Editing a minibinder against an Actinomadura helix-turn-helix transcriptional regulator

The target regulator: MVVEPSAARRRLVMEGAVSGRGRLMAHGRVRLDAGKLRRLRLRRGLTVDGLAALTGGRVPARQLWEYEAGRRRCDPARYAQLCRALGVAPPELSEVGIAEAALSDLRHWAGLTADQAAGLLGVSSWSLLRAEREGRLPQGVGRGAFVVAAARAYMCSTRLVEVALRRAESRTTTRN

The starting 63-residue minibinder: MSFTLEEADAILEEILGEPTGFARWFFLQFQAFSEESGLSPEETESEFKAMFEEFERRVRAAD

Predicted starting complex, target first:
């Protein structure tokens, strides 16, 4: 018996190449732009040691080298410390602009882990991460109330939250 | 009724010392939220101060 290799192979390649789980997991990480970080530091006339000192040592020089090399994951608190030390708005160090910000980006720009944000919003971390990936809210959570609560917690406009949520919904519905 | 840039910088100087692009981002974004929510200027300043101080505390306490 001969299986049609092209159809099965095409299906496997599509799942591997555009795996929603893989891309959504990477999407949930702080999207620090290594090149923007380096360029902004240099524009400020700072060495890596100088920038580390401006963070009060909260982002050590070794970690800064790794961030600029693109070889270290940045957490929300470290991201906030870099923006604070450089005196820049969070989008200025991000791989994404304001118009493309995902809900997870807005949370990261506010310096919040999923656990911290979930606590502020009164939902589980799992439910928040699902909303970020899929745009689907927990049963019993009103969309309008969620948008307002998230905007308040993330210190951003409801417009940014709503756009980010719709974008997540759109990606999920087009997959199925 | 929005704050002028001078008013925003004065508020941020009082709360944080020197205004920066970092602090201005959060203040201006929160101002948009406050206008949507019908907060007075005094309520906006007070709420922002409380939220930003908690944000700063959380960021400083991180590992």
């Amino acid at each position: 018996m001969v299986v049609e290799p092209s159809a099965a192979r095409r299906r496997l390649v599509m799942e591997g190449a555009v795996s929603g789980r893989g891309r959504l997991m990477a999407h949930g990480r702080v999207r620090l732009d290594a090149g923007k970080l380096r360029r902004l530091r240099l524009r400020r006339g700072l060495t890596v040691d100088g920038l580390a000192a401006l963070t009060g040592g909260r982002v050590p020089a070794r970690q800064l080298w790794e961030y600029e090399a693109g070889r270290r994951r940045c957490d929300p608190a470290r991201y906030a410390q870099l923006c604070r030390a450089l005196g820049v708005a969070p989008p200025e160090l991000s791989e994404v602009g304001i118009a493309e910000a995902a809900l997870s980006d807005l949370r990261h720009w506010a310096g919040l882990t999923a656990d911290q944000a979930a606590g502020l919003l009164g939902v589980s971390s799992w439910s928040l991460l699902r909303a970020e990936r899929e745009g689907r809210l927990p049963q019993g959570v009103g969309r309008g109330a969620f948008v307002v609560a998230a905007a308040r917690a993330y210190m951003c406009s409801t417009r940014l939250v709503e756009v980010a949520l719709r974008r997540a919904e759109s990606r999920t519905t087009t997959r199925n | 009724m929005s704050f002028t840039l001078e008013e925003a910088d004065a508020i941020l100087e009082e709360i944080l010392g020197e205004p920066t692009g970092f602090a201005r981002w959060f203040f201006l974004q929160f101002q948009a939220f406050s206008e949507e929510s019908g907060l007075s200027p005094e309520e906006t300043e007070s709420e922002f101060k409380a939220m930003f101080e908690e944000f700063e505390r959380r960021v400083r306490a991180a590992d």

Binder helices 2 and 3 cover a hydrophobic patch around target P90, W109, A110 and M155, with salt bridges to target R84 and R152. Every structure and binding effect described here is computed, not measured. Each mutant is compared with its parent, the best design so far, and edits always name binder residues.

The first mutant combines G21→F, Q29→L, F33→Q and D63→E. In the parent, G21 shares a backbone hydrogen bond with target G87, Q29 meets target C156, F33 covers target V148, A151, R152 and T158, and D63 grazes target R78. Computed binding drops sharply. The mutant cannot be placed reliably on the target, so contacts cannot explain the loss.

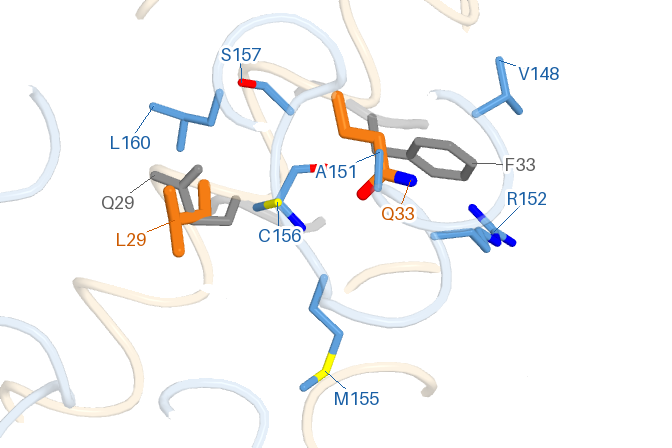
F33→Q and Q29→L near target V148, R152 and C156, with old side chains gray, new ones orange and target residues blue. Only one of the repeated predictions is pictured each time, with dashes for its possible hydrogen bonds; the description keeps to bonds found in a majority of the models.

Next come F22→S, F26→L, E36→D and R60→L. Both phenylalanines touch target P90 and its surroundings, E36 hydrogen-bonds to target T158, and R60 rests against target R58. Predicted affinity is far lower, with no dependable binding geometry. Losing two aromatic rings may matter, but no edit is isolated.

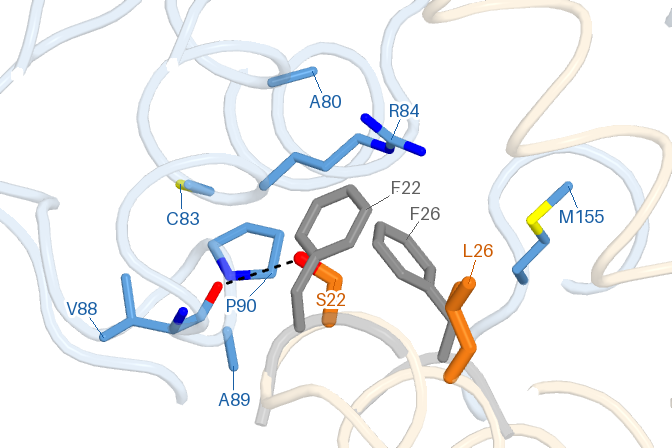
F22→S and F26→L near target C83, R84, P90 and M155.

A32→T changes an alanine that just reaches target S157. The mutant comes out level in the prediction. Threonine meets that serine more fully, while binder F22 loses target P90, perhaps an even trade.

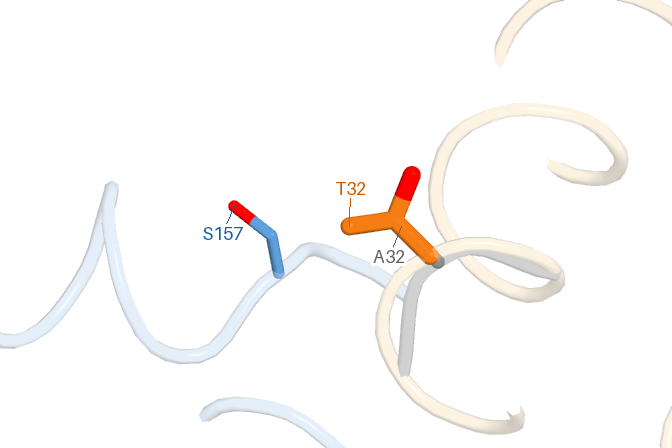
A32→T beside target S157.

R60→H replaces an arginine lying against target R58 and near the like charge of target R84. Computed binding is essentially unchanged. Histidine adds hydrogen bonds to target R58, which may do little more than replace bonds to water.

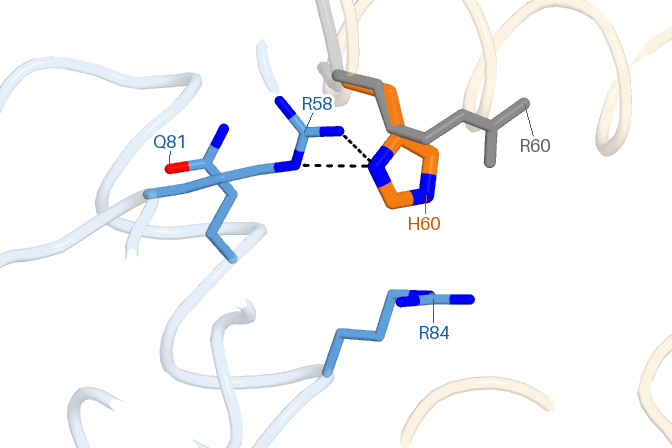
R60→H with target R58, Q81 and R84.

A32→S adds a hydroxyl to the alanine bordering target S157. Predicted affinity stays about the same. The contact remains marginal, suggesting that this position is indifferent among small side chains.

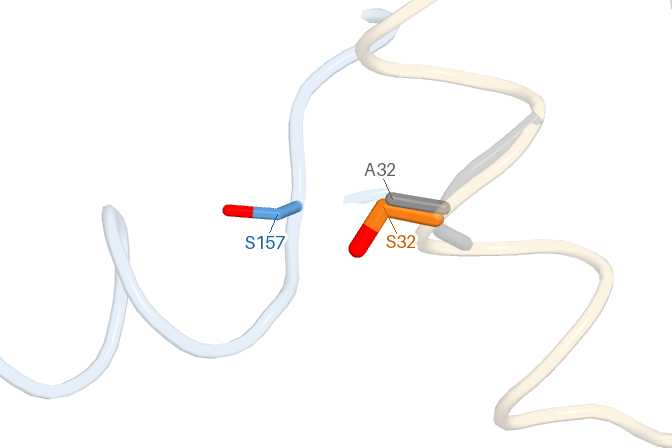
A32→S beside target S157.

A62→L enlarges a loop residue that skims target A77 and R78. The prediction is roughly a tie, so the starting design remains the parent. Leucine lies against both residues and target R58, but extra contact from the binder's tail apparently counts for little.

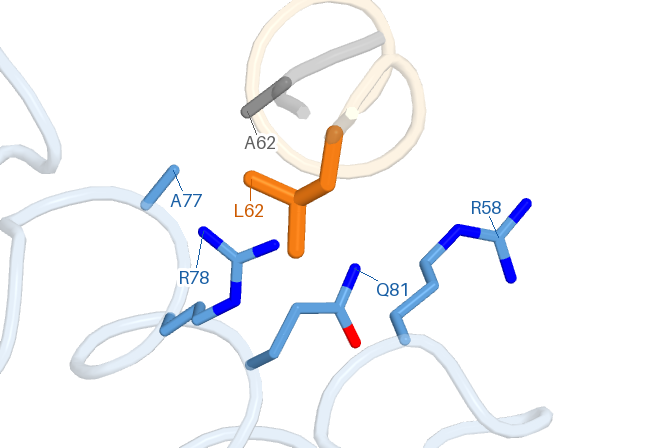
A62→L with target R58, A77 and R78.

F22→N removes a ring that sits against target C83, R84, G87 and P90. Computed binding goes up, and this mutant becomes the parent. Asparagine touches the target only lightly, and binder T20 and G21 release target G87. However, binder F30 and F52 now reach target M155, and binder M51 reaches target A153. The smaller side chain may let both helices settle better.

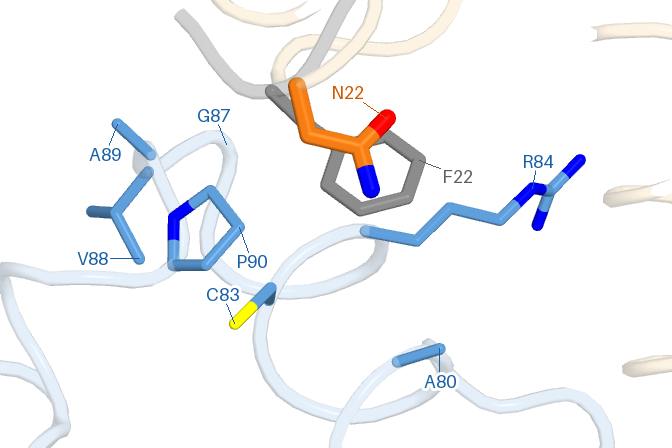
F22→N near target C83, R84, G87 and P90.

E36→I replaces a glutamate that hydrogen-bonds to the side chain and backbone of target T158. The edit is expected to reduce affinity. Isoleucine's side chain cannot make those bonds and hardly reaches the threonine, the likely cause of the loss. Binder F30 also leaves target M155.

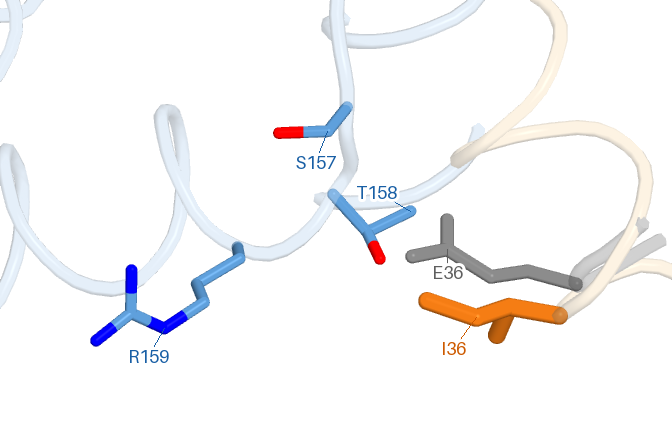
E36→I near target S157, T158 and R159.

G21→P and F55→E alter a glycine grazing target G87 and a ring contacting target A80, A110, G111 and M155. The pair comes out behind in the prediction. Proline meets target G87, while glutamate forms a salt bridge with target R84 but keeps only M155 of the ring's partners. Binder R58 loses its hydrogen bond to target G111. Placing a charge beside this nonpolar surface may cost more than the bridge returns.

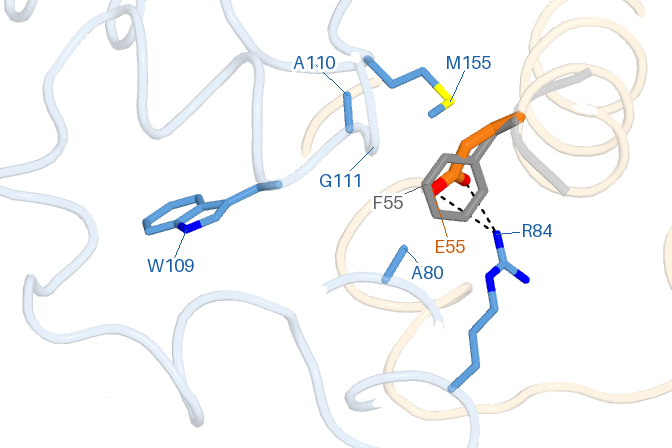
F55→E with target R84, A110 and M155.

E47→R and E56→R reverse the charges that pair with target R152 and R84, respectively. Predicted affinity falls steeply. No trustworthy placement emerges, though repulsion between arginines is a plausible cause.

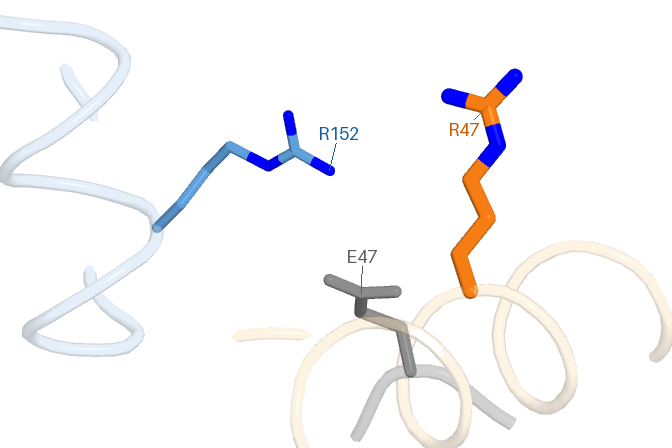
E47→R beside target R152.

V59→A trims a helix 3 side chain nestled against target A80 and Q81. The mutant comes out far behind in the prediction. Alanine merely brushes target A77, binder R58 loses its bond to target G111, and binder F33 leaves target T158. Valine's bulk probably helps hold the helix in position.

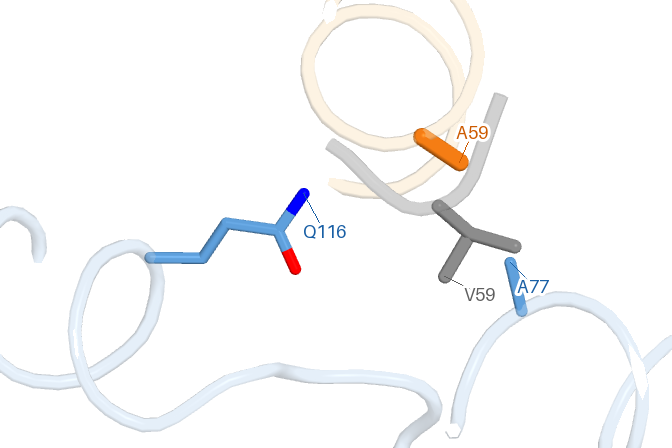
V59→A with target A77 and Q116, the old binder overlaid on the new pose.

E56→P replaces the helix 3 glutamate paired with target R84. Computed binding goes down a long way. Proline still touches the arginine, but the salt bridge is gone and binder V59 loses target A80, despite new contacts at binder G21 and N22. Lost charge and helix distortion could both contribute.

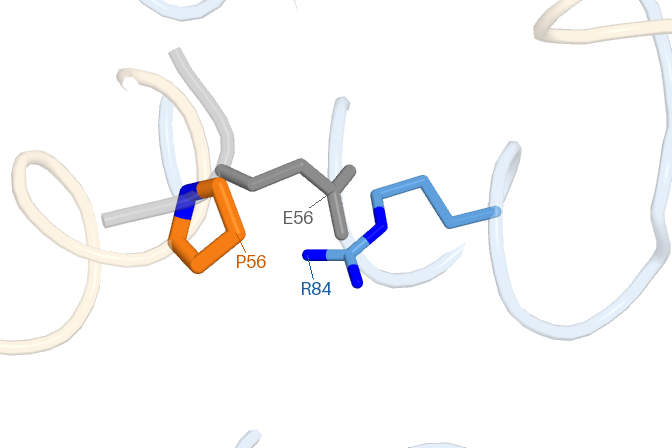
E56→P beside target R84.

N22→P and V59→E change the asparagine loosely adjoining target C83 and V88 and the valine against target A80 and Q81. Predicted affinity is lower. The binder shifts, with proline on target G87 and V88 and glutamate paired with target R84. Binder F26 loses target P90, W109 and A110, which probably outweighs the gains.

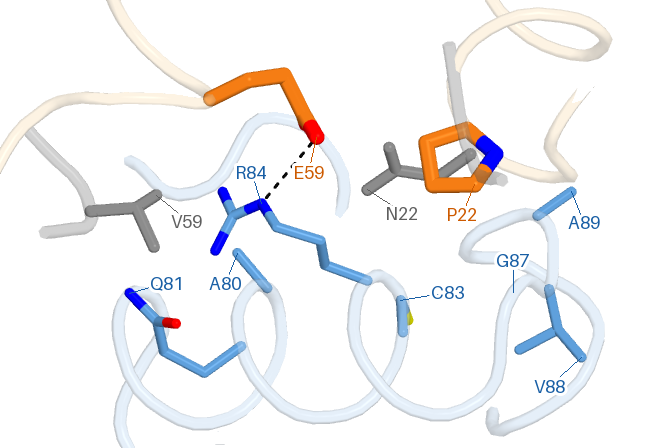
N22→P and V59→E near target A80, Q81, R84 and V88.

F33→Y and M51→L edit two residues touching target R152, with the ring also on target V148, A151 and T158 and the methionine on target A153 and M155. Together they are expected to enhance affinity, and both carry forward. Tyrosine gives up target T158 and leucine target A153, while binder A32 gains target S157 and binder F48 gains target M155. The overall fit may be closer, though neither edit can take sole credit.

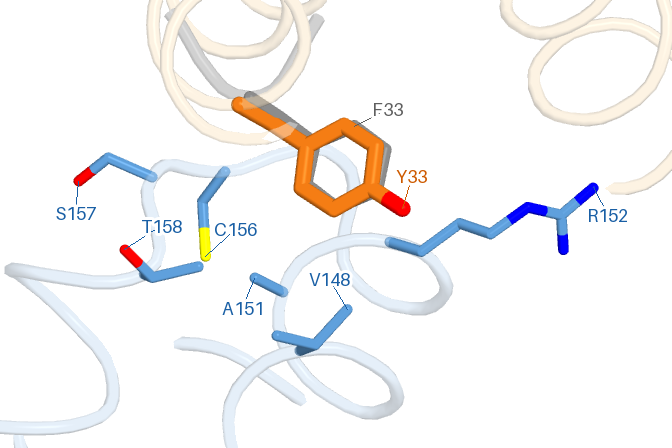
F33→Y near target V148, A151, R152 and T158.

N22→F restores the original ring where asparagine lightly touches the target between A80 and P90. Computed binding goes down. Phenylalanine presses against target C83, R84 and P90, but binder F48 loses target M155 and binder R58 loses its bond to target G111. Bulk here again seems to spoil the fit elsewhere.

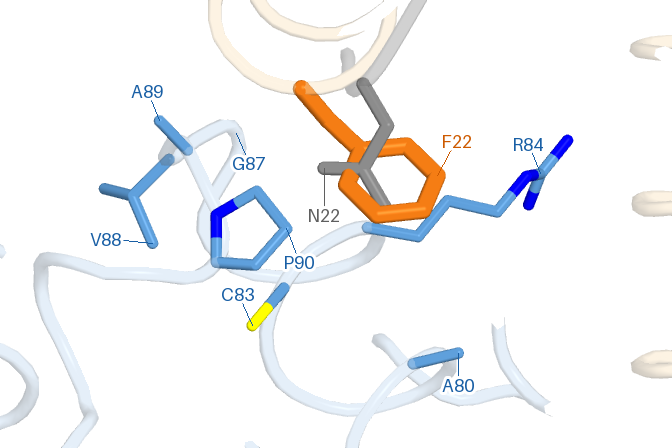
N22→F near target C83, R84 and P90.

G21→P, S37→Q, F55→Q and V59→I arrive together. G21 and S37 have no consistent partners, F55 contacts target A80, A110, G111 and M155, and V59 meets target A80 and Q81. The mutant comes out ahead in the prediction and becomes the parent. Proline covers target G87 and V88, binder Q37 reaches target V148, and isoleucine keeps valine's contacts. Binder Q55 hydrogen-bonds to target R84 and the A110 backbone, and binder N22 to target R84 and the V88 backbone, although binder R58 loses its bonds to target A110 and G111. Neutral glutamine may suit position 55 better than glutamate, but the accompanying edits leave that uncertain.

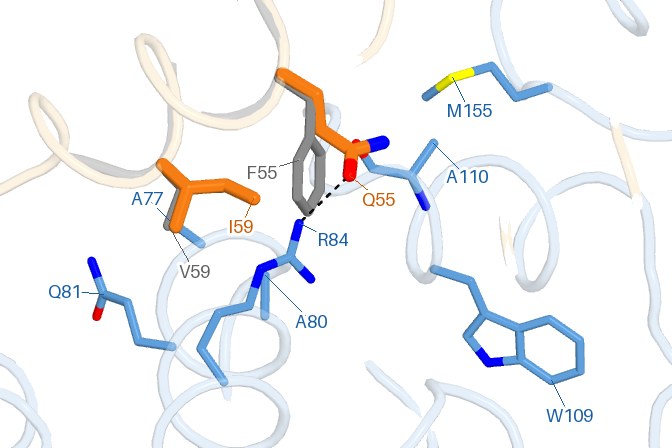
F55→Q and V59→I with target A80, Q81, R84 and A110.

Q37→F and F52→I replace residues touching target V148 and M155, respectively. Predicted affinity declines. Both contacts survive, and the new ring adds target T158, but binder N22 loses its bond to target V88 and binder Q55 sits less snugly on target A110. These indirect losses may explain the decline.

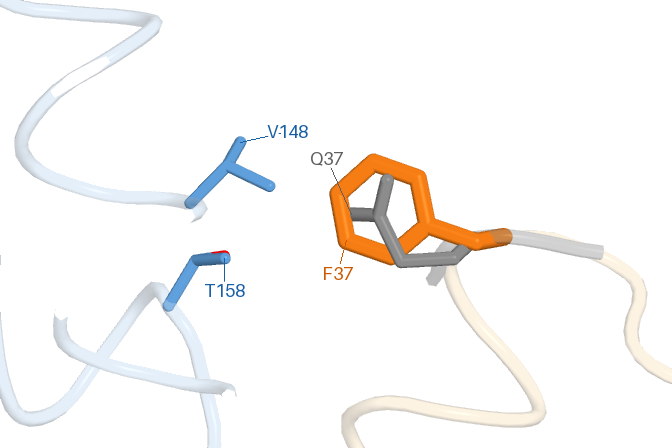
Q37→F near target V148 and T158.

The best design carries G21→P, F22→N, F33→Y, S37→Q, M51→L, F55→Q and V59→I. Its interface is modelled with confidence, and its predicted affinity is far higher than that of the start.

Its sequence: MSFTLEEADAILEEILGEPTPNARWFFLQFQAYSEEQGLSPEETESEFKALFEEQERRIRAAD

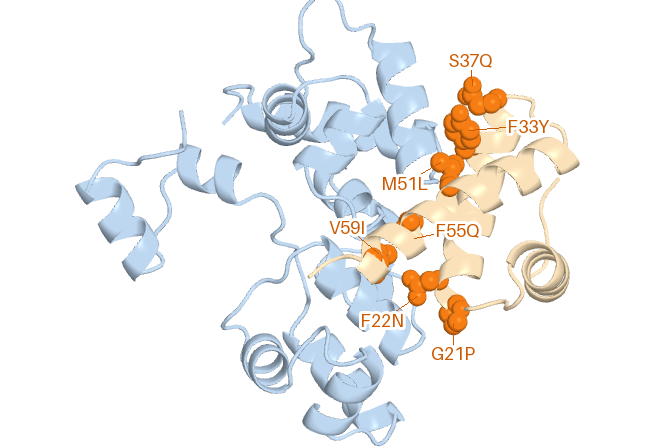
The final complex, with the target pale blue, the binder pale orange and side chains that differ from the start as orange spheres.

The predictions favor a hydrophobic center, with binder W25 and F26 over target P90 and W109, and binder F30, F48, L51 and F52 around target M155. They favor an aromatic ring at binder position 33, and valine or isoleucine at 59 against target A80 and Q81. Around this center, they favor glutamates at binder positions 36, 47 and 56, facing target T158, R152 and R84, and asparagine over phenylalanine at 22. Binder P21, Q37, Q55 and I59 are supported as an improvement only as a group. The computed results argue against positive charges at 47 and 56, proline at 56, isoleucine at 36 and a smaller side chain at 59. They also warn against gaining a local contact at the expense of the hydrophobic center.